# Designing a nanobody against a MerR family regulator

The target is a bacterial MerR family DNA-binding transcriptional regulator.

Target sequence: MVAGLLLERMLALEKTMKISDFSAFSGVPTDTIRYYERRGLLPAPARKPSNYRMYSKEDAARVRFLHHLQPLGLSLRQLVSLLSLCDEEKPLSADDKSFVDAILEELDARRALSDRLETVLRELKASEKCSDIARQMFGEGFAP

Starting nanobody, numbered sequentially along the chain: EVQLVESGGGLVQAGGSLRLSCVASGIFSKYVRQAWYRQPPGNERDWVATIFGRSTEYADSVKGRFTVSRDNAKNTLYLQMNSLEPEDTATYYCWDALDDIWGQGTLVTVSS

Folding the sequences together gives this model.
Amino acid sequence: MVAGLLLERMLALEKTMKISDFSAFSGVPTDTIRYYERRGLLPAPARKPSNYRMYSKEDAARVRFLHHLQPLGLSLRQLVSLLSLCDEEKPLSADDKSFVDAILEELDARRALSDRLETVLRELKASEKCSDIARQMFGEGFAP
Amino acid sequence: EVQLVESGGGLVQAGGSLRLSCVASGIFSKYVRQAWYRQPPGNERDWVATIFGRSTEYADSVKGRFTVSRDNAKNTLYLQMNSLEPEDTATYYCWDALDDIWGQGTLVTVSS
Repeated sequence: MVAGLLLERMLALEKTMKISDFSAFSGVPTDTIRYYERRGLLPAPARKPSNYRMYSKEDAARVRFLHHLQPLGLSLRQLVSLLSLCDEEKPLSADDKSFVDAILEELDARRALSDRLETVLRELKASEKCSDIARQMFGEGFAP
Repeated sequence: EVQLVESGGGLVQAGGSLRLSCVASGIFSKYVRQAWYRQPPGNERDWVATIFGRSTEYADSVKGRFTVSRDNAKNTLYLQMNSLEPEDTATYYCWDALDDIWGQGTLVTVSS
């Protein structure tokens, strides 16, 4: 068992590299990678001061997932919880499904907000000047 | 939001063992660093052990005696403490790095 785990880590191509090299490999900006490290989403840095870390391709995929989906406004905790739901080959619990439902509700709300803005922008573009409705909505912070 | 509650502390004689538990009100993820810290009486909080994925790391003073582990099904982090010494007397805290969340702590007293 222990020997098999050691082999699997080697086959996963974990490599010691600078954060800048991991940034190039993952396609995620260096500052974002440092942020994820500070938030505890990557392996801790070596105990000695060093620009080198041990990273895997799975680490790269995870930081890409976080980076691509964060603009949706979901929290980092929500995003890592989604990843954790698929780590085990077991049925989703009722709590897991409630968590997914909460995410879907957030996405529905964001889609509705996006649709409202799109409508206002299409009216604005079709007009010769800013409409009273657009002016009021922008002035109120696009309040629902 | 996420809350952490430690338990399992108490009075134990030197050479004894205790297992501390930290239960989360949300999902503990292997993709988040979690740790145990301790605060000896009148001293600052010291790092004890960290877990990330299957990776664990320990302070030199506890290496070989303490084991950190996680049960994701129970949203629980554990600290198994063996061969306890009076110097291990402290309030033990669990910590989740993502939101910098601390539990309230559980007191461990090791008598000689």

None of these nanobodies has been made or tested, so all structures and binding effects are predictions.

1. The first variant changes the nanobody's phenylalanine 52 to leucine in CDR2 and aspartate 99 to glutamate in CDR3, and ranks far below the starting design, our initial reference. Phe52 rests against the target's Leu41, Leu42 and Pro43, whereas the smaller leucine misses Leu41. Asp99 forms salt bridges with target Arg39 and Arg77, but glutamate keeps only the latter. Either conservative-looking change could be responsible.

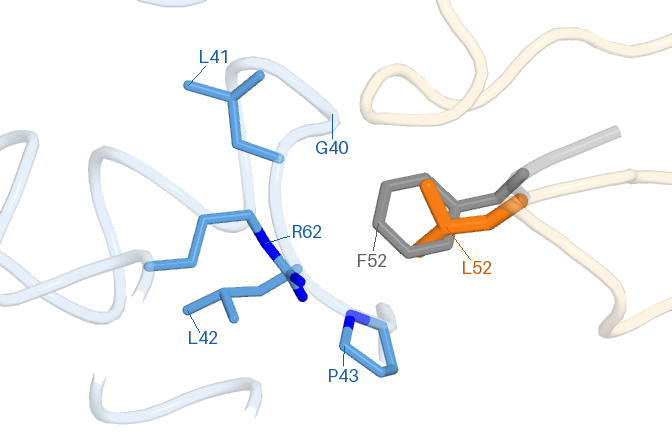
Phenylalanine 52 to leucine, with the old side chain gray, the new one orange and target residues, including Leu41, Leu42 and Pro43, blue. The close-ups each come from a single predicted structure, whose polar contacts are dashed; a bond that most other predictions lack is treated as absent in the text.

2. Changing tyrosine 31 to threonine in CDR1 and phenylalanine 52 to asparagine greatly reduces predicted binding. In the reference, Tyr31 lies against target Arg62, Val80 and Leu83 and hydrogen-bonds to Asp87. The variant cannot be placed reliably on the target, plausibly because small polar side chains cannot cover the surface that the aromatic rings do.

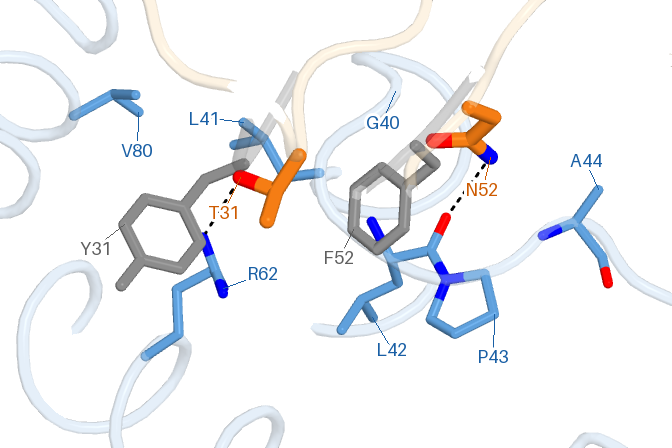
Tyrosine 31 to threonine and phenylalanine 52 to asparagine, near target Leu41, Pro43, Arg62 and Val80.

3. With tyrosine 31 to phenylalanine and aspartate 99 to tyrosine, the modelled interface deteriorates. Phe31 still touches target Arg62 and Leu83, but loses Val80 and has no hydroxyl to offer Asp87. Tyr99 leans on target Arg77 and hydrogen-bonds to it through its backbone, but the salt bridges are gone. Packing seems a poor substitute for the lost polar contacts.

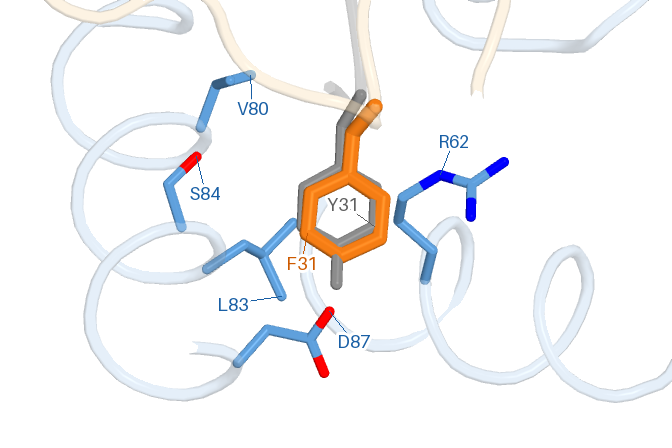
Tyrosine 31 to phenylalanine, among target Arg62, Val80, Leu83 and Asp87.

4. Arginine 33 to histidine in CDR1, together with phenylalanine 52 to tyrosine, is strongly disfavored by the calculation. Arg33 hydrogen-bonds to the target backbone at Glu37, Gly40 and Leu42, while the shorter histidine holds only Gly40. Tyr52 preserves the ring's packing and adds hydrogen bonds to target Arg62 and the Leu41 backbone. Losing arginine's reach is a likely cost, although the salt bridge from nanobody Lys30 to target Asp87 also disappears.

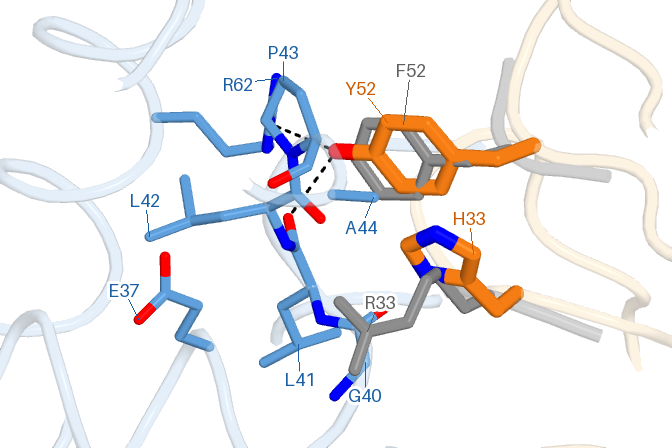
Arginine 33 to histidine and phenylalanine 52 to tyrosine, with target Glu37, Gly40, Leu42 and Arg62.

5. Pairing tyrosine 31 to leucine with leucine 98 to arginine in CDR3 is predicted to weaken binding sharply. Leu98 normally nestles among target Arg39, Leu41, Leu76 and Arg77. No dependable binding arrangement emerges for the variant, but arginine would bring positive charge to an already positive site, and Leu31 lacks tyrosine's ring and hydroxyl.

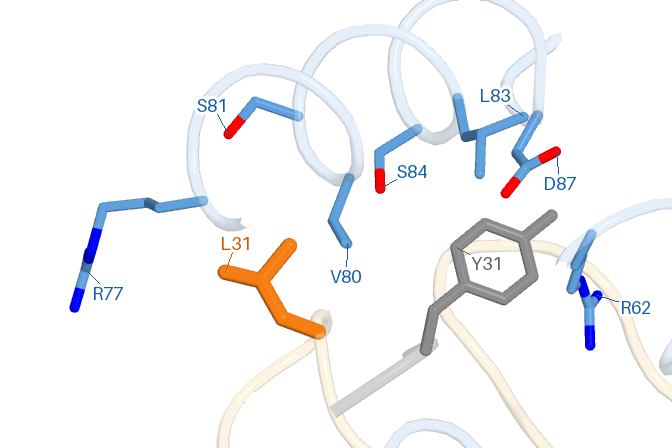
Tyrosine 31 to leucine, beside target Arg62, Val80, Leu83 and Asp87.

6. The variant combining phenylalanine 52 to tyrosine with alanine 97 to tryptophan in CDR3 ranks much lower. Ala97 only grazes target Arg39 and Gly40, and there may be no room there for a bulky indole. The variant's position on the target is too uncertain to confirm this.

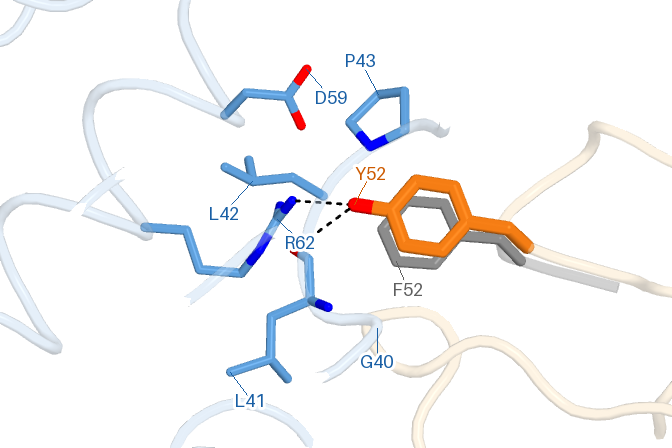
Phenylalanine 52 to tyrosine, near target Leu41, Pro43, Asp59 and Arg62.

7. Predicted binding is much reduced by glutamate 57 to tyrosine in CDR2 plus leucine 98 to valine. Glu57 has no stable target contact in this reference, so suspicion falls on the shorter valine, which may not reach target Leu41 and Leu76. With no trustworthy model of the complex, however, the tyrosine cannot be cleared.

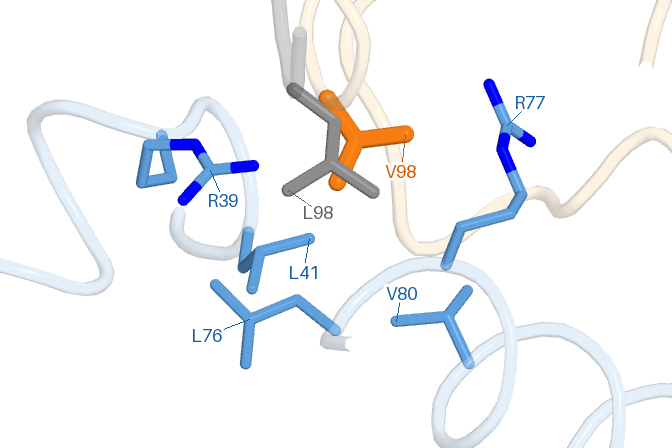
Leucine 98 to valine, among target Arg39, Leu41, Leu76 and Arg77.

8. Changing valine 32 to isoleucine and glutamine 34 to histidine, both in CDR1, improves predicted binding. Val32 merely brushes the target, whereas the larger isoleucine settles against target Val80. Neither residue at position 34 makes a lasting contact. Elsewhere, nanobody Phe52 gains packing against target Arg62, and framework Asn72 hydrogen-bonds to target Glu88. Better hydrophobic filling is a plausible explanation, though the histidine could contribute indirectly. Both changes enter the reference.

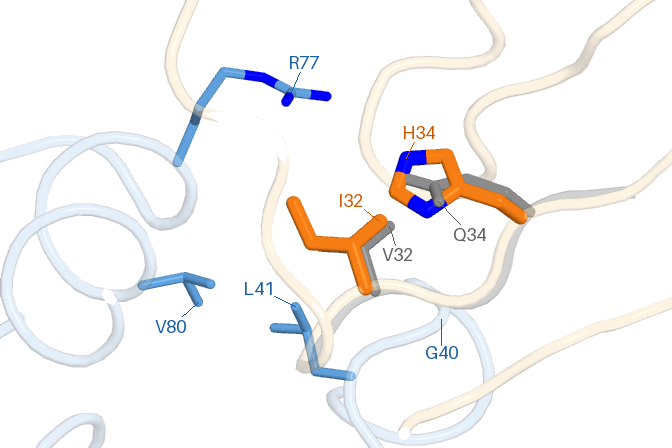
Valine 32 to isoleucine and glutamine 34 to histidine, with target Gly40, Leu41, Arg77 and Val80.

9. Tyrosine 31 to lysine with arginine 33 to threonine ranks far below the new reference. The changes remove both the ring lying against target Leu83 and the long side chain reaching the target backbone at Glu37 and Leu42. The calculation finds no convincing placement, suggesting that any attraction between lysine and target Asp87 is insufficient compensation.

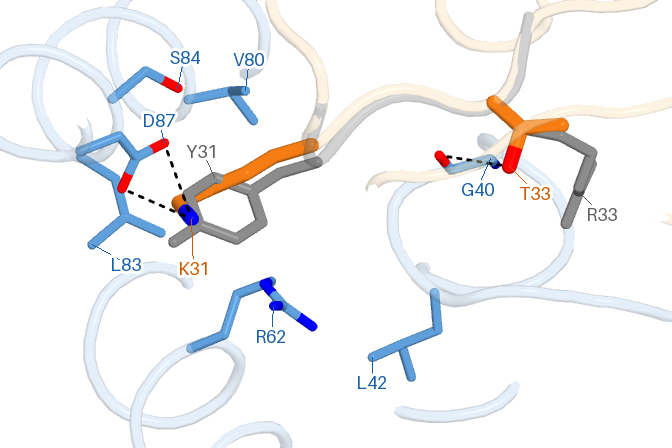
Tyrosine 31 to lysine and arginine 33 to threonine, near target Gly40, Leu42, Leu83 and Asp87.

10. The combination of tyrosine 31 to isoleucine and aspartate 99 to tyrosine is heavily disfavored by the calculation. Its binding geometry is unresolved, but isoleucine cannot reproduce the hydroxyl's bond to target Asp87, and neutral tyrosine cannot form salt bridges with target Arg39 and Arg77. Losing the ring at position 31 may explain why the drop is larger than in variant 3.

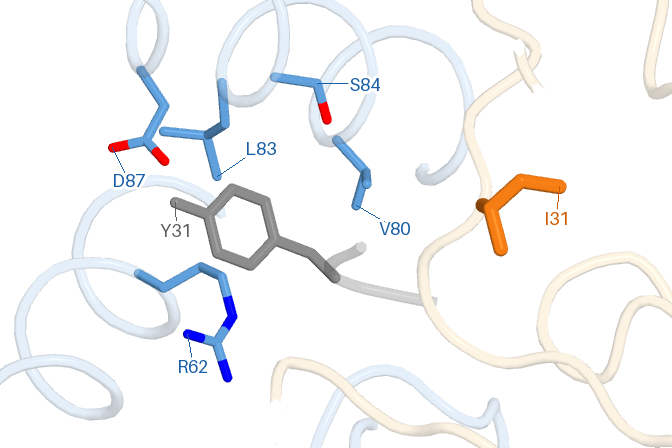
Tyrosine 31 to isoleucine, overlaid on the earlier design's pose beside target Arg62, Leu83 and Asp87.

11. With phenylalanine 52 to tyrosine and glutamate 57 to aspartate, predicted binding is essentially unchanged. Tyr52 again hydrogen-bonds to target Arg62 and the Leu41 backbone. Glu57, which now touches target Pro45, gives way to an aspartate that pairs with target Arg47. Meanwhile, nanobody Lys30 loses its salt bridge to target Asp87, so gains and losses may cancel. Tyrosine's apparent tolerability points to the accompanying changes as the main costs in variants 4 and 6. The reference stays.

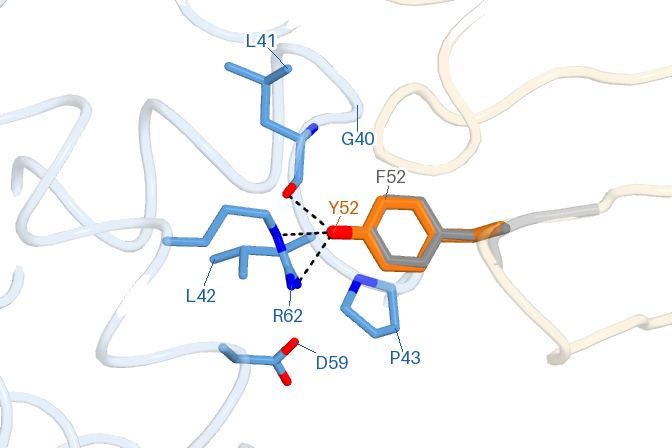
Phenylalanine 52 to tyrosine, alongside target Leu41, Leu42, Pro43 and Arg62.

12. Leucine 98 to glutamate and aspartate 99 to tryptophan together are predicted to weaken binding severely. The variant has no well-defined place on the target. Glutamate would put a charge against the target's hydrophobic Leu41 and Leu76, while tryptophan forfeits the salt bridges to Arg39 and Arg77. Simply having an acid somewhere in this loop appears insufficient.

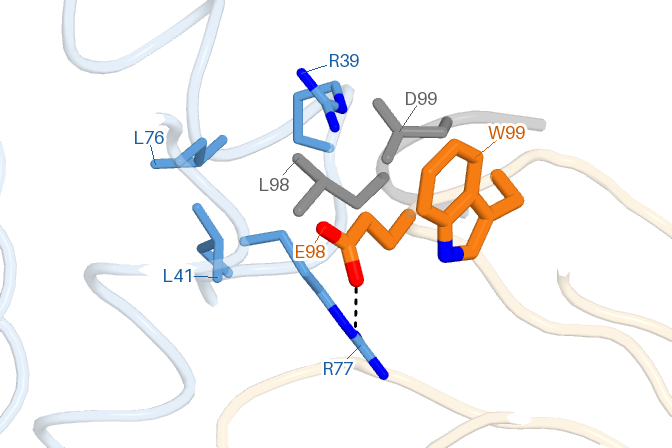
Leucine 98 to glutamate and aspartate 99 to tryptophan, with target Arg39, Leu41, Leu76 and Arg77.

13. With phenylalanine 28 to leucine in CDR1 and glycine 53 to methionine in CDR2, the modelled interface improves. Position 28 makes no consistent target contact before or after. Met53 adds a flexible side chain that only skims target Glu58 and Arg62, while nanobody Phe52 loses its own contact with Arg62. These contacts do not explain the gain. Both changes are carried into the reference.

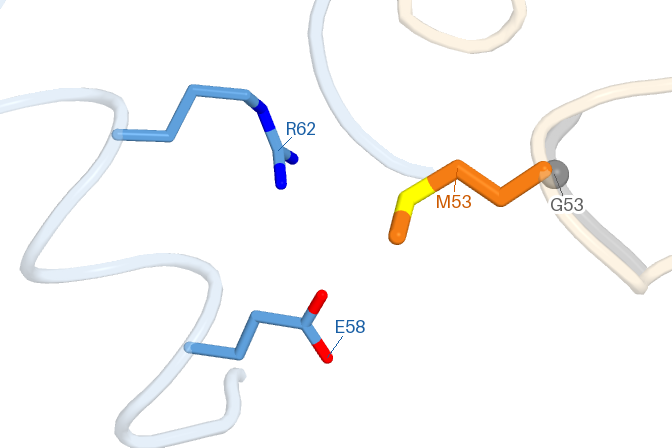
Glycine 53 to methionine, next to target Glu58 and Arg62.

14. Arginine 33 to histidine, this time with phenylalanine 52 to isoleucine, ranks far lower. Ile52 still meets target Leu41, Leu42 and Pro43, and nanobody Met53 now rests on target Arg62. His33 keeps target Gly40 but loses the contact with Ala44 and the bonds to the Glu37 and Leu42 backbone. The echo of variant 4 implicates the missing arginine, although neither variant isolates it.

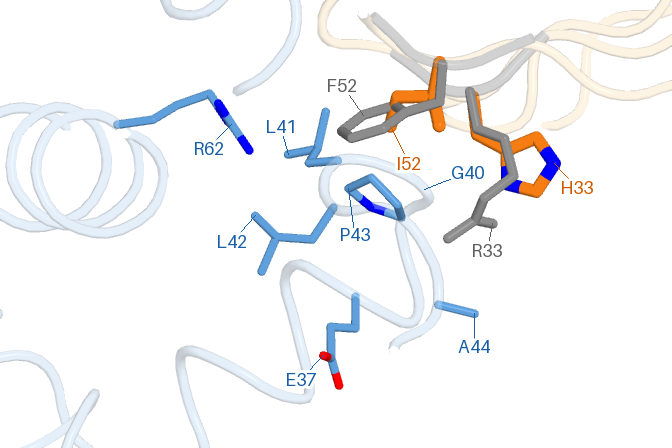
Arginine 33 to histidine and phenylalanine 52 to isoleucine, near target Glu37, Gly40, Leu42 and Ala44.

15. Changing lysine 30 to tryptophan in CDR1 and alanine 97 to serine reduces predicted binding. Lysine's salt bridge to target Asp87 is exchanged for a glancing contact with Glu88, and nanobody Arg33 loses its packing against target Ala44. Ser97 adds a hydrogen bond to the backbone of target Arg39, apparently too little to offset the losses.

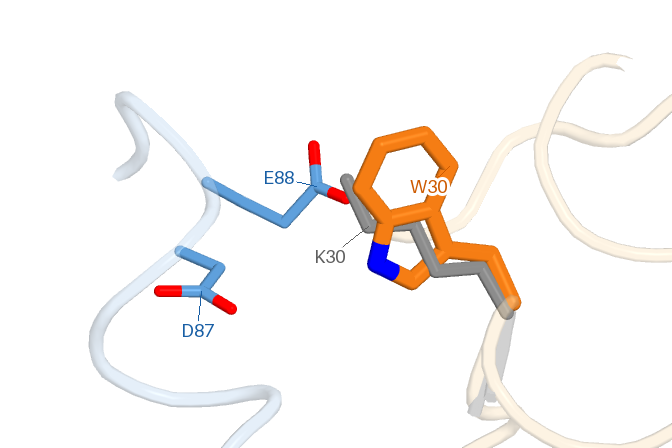
Lysine 30 to tryptophan, beside target Asp87 and Glu88.

The best design overall is variant 13, which carries phenylalanine 28 to leucine, valine 32 to isoleucine, glutamine 34 to histidine and glycine 53 to methionine. It ranks far above the starting nanobody, and its interface is predicted with moderate confidence.

Final nanobody: EVQLVESGGGLVQAGGSLRLSCVASGILSKYIRHAWYRQPPGNERDWVATIFMRSTEYADSVKGRFTVSRDNAKNTLYLQMNSLEPEDTATYYCWDALDDIWGQGTLVTVSS

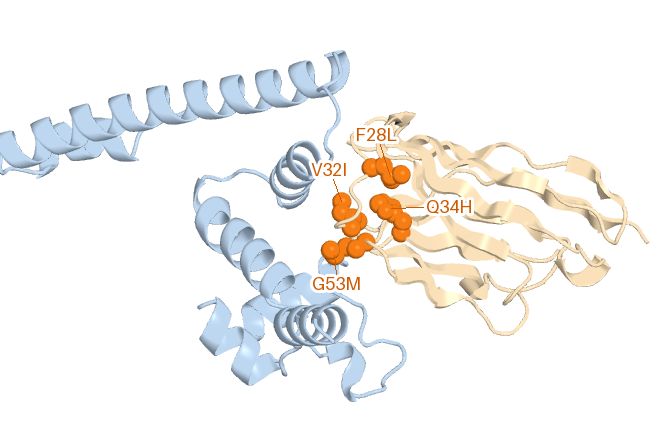
The final complex, with the target pale blue, the nanobody pale orange and side chains that differ from the start as orange spheres.

Against this target, the predictions favor keeping the nanobody's central contacts intact. Position 31 suits tyrosine, with a ring for target Arg62 and Leu83 and a hydroxyl for Asp87. Position 33 suits arginine, long enough to bond to the target backbone at Glu37 and Leu42. Position 52 favors an aromatic ring over target Leu41 to Pro43, with tyrosine a possible alternative to phenylalanine. In CDR3, hydrophobic Leu98 meets target Leu41 and Leu76 while acidic Asp99 pairs with Arg39 and Arg77. Nanobody Lys30 supplies a positive partner for target Asp87.

The calculations disfavor variants that strip these rings, shorten Arg33, shrink or charge Leu98, or trade salt bridges for aromatic bulk. The predicted gains come beside the main contacts, from Ile32 with His34 and from Leu28 with Met53. Because every change comes paired with another, the preferences at individual positions remain inferences.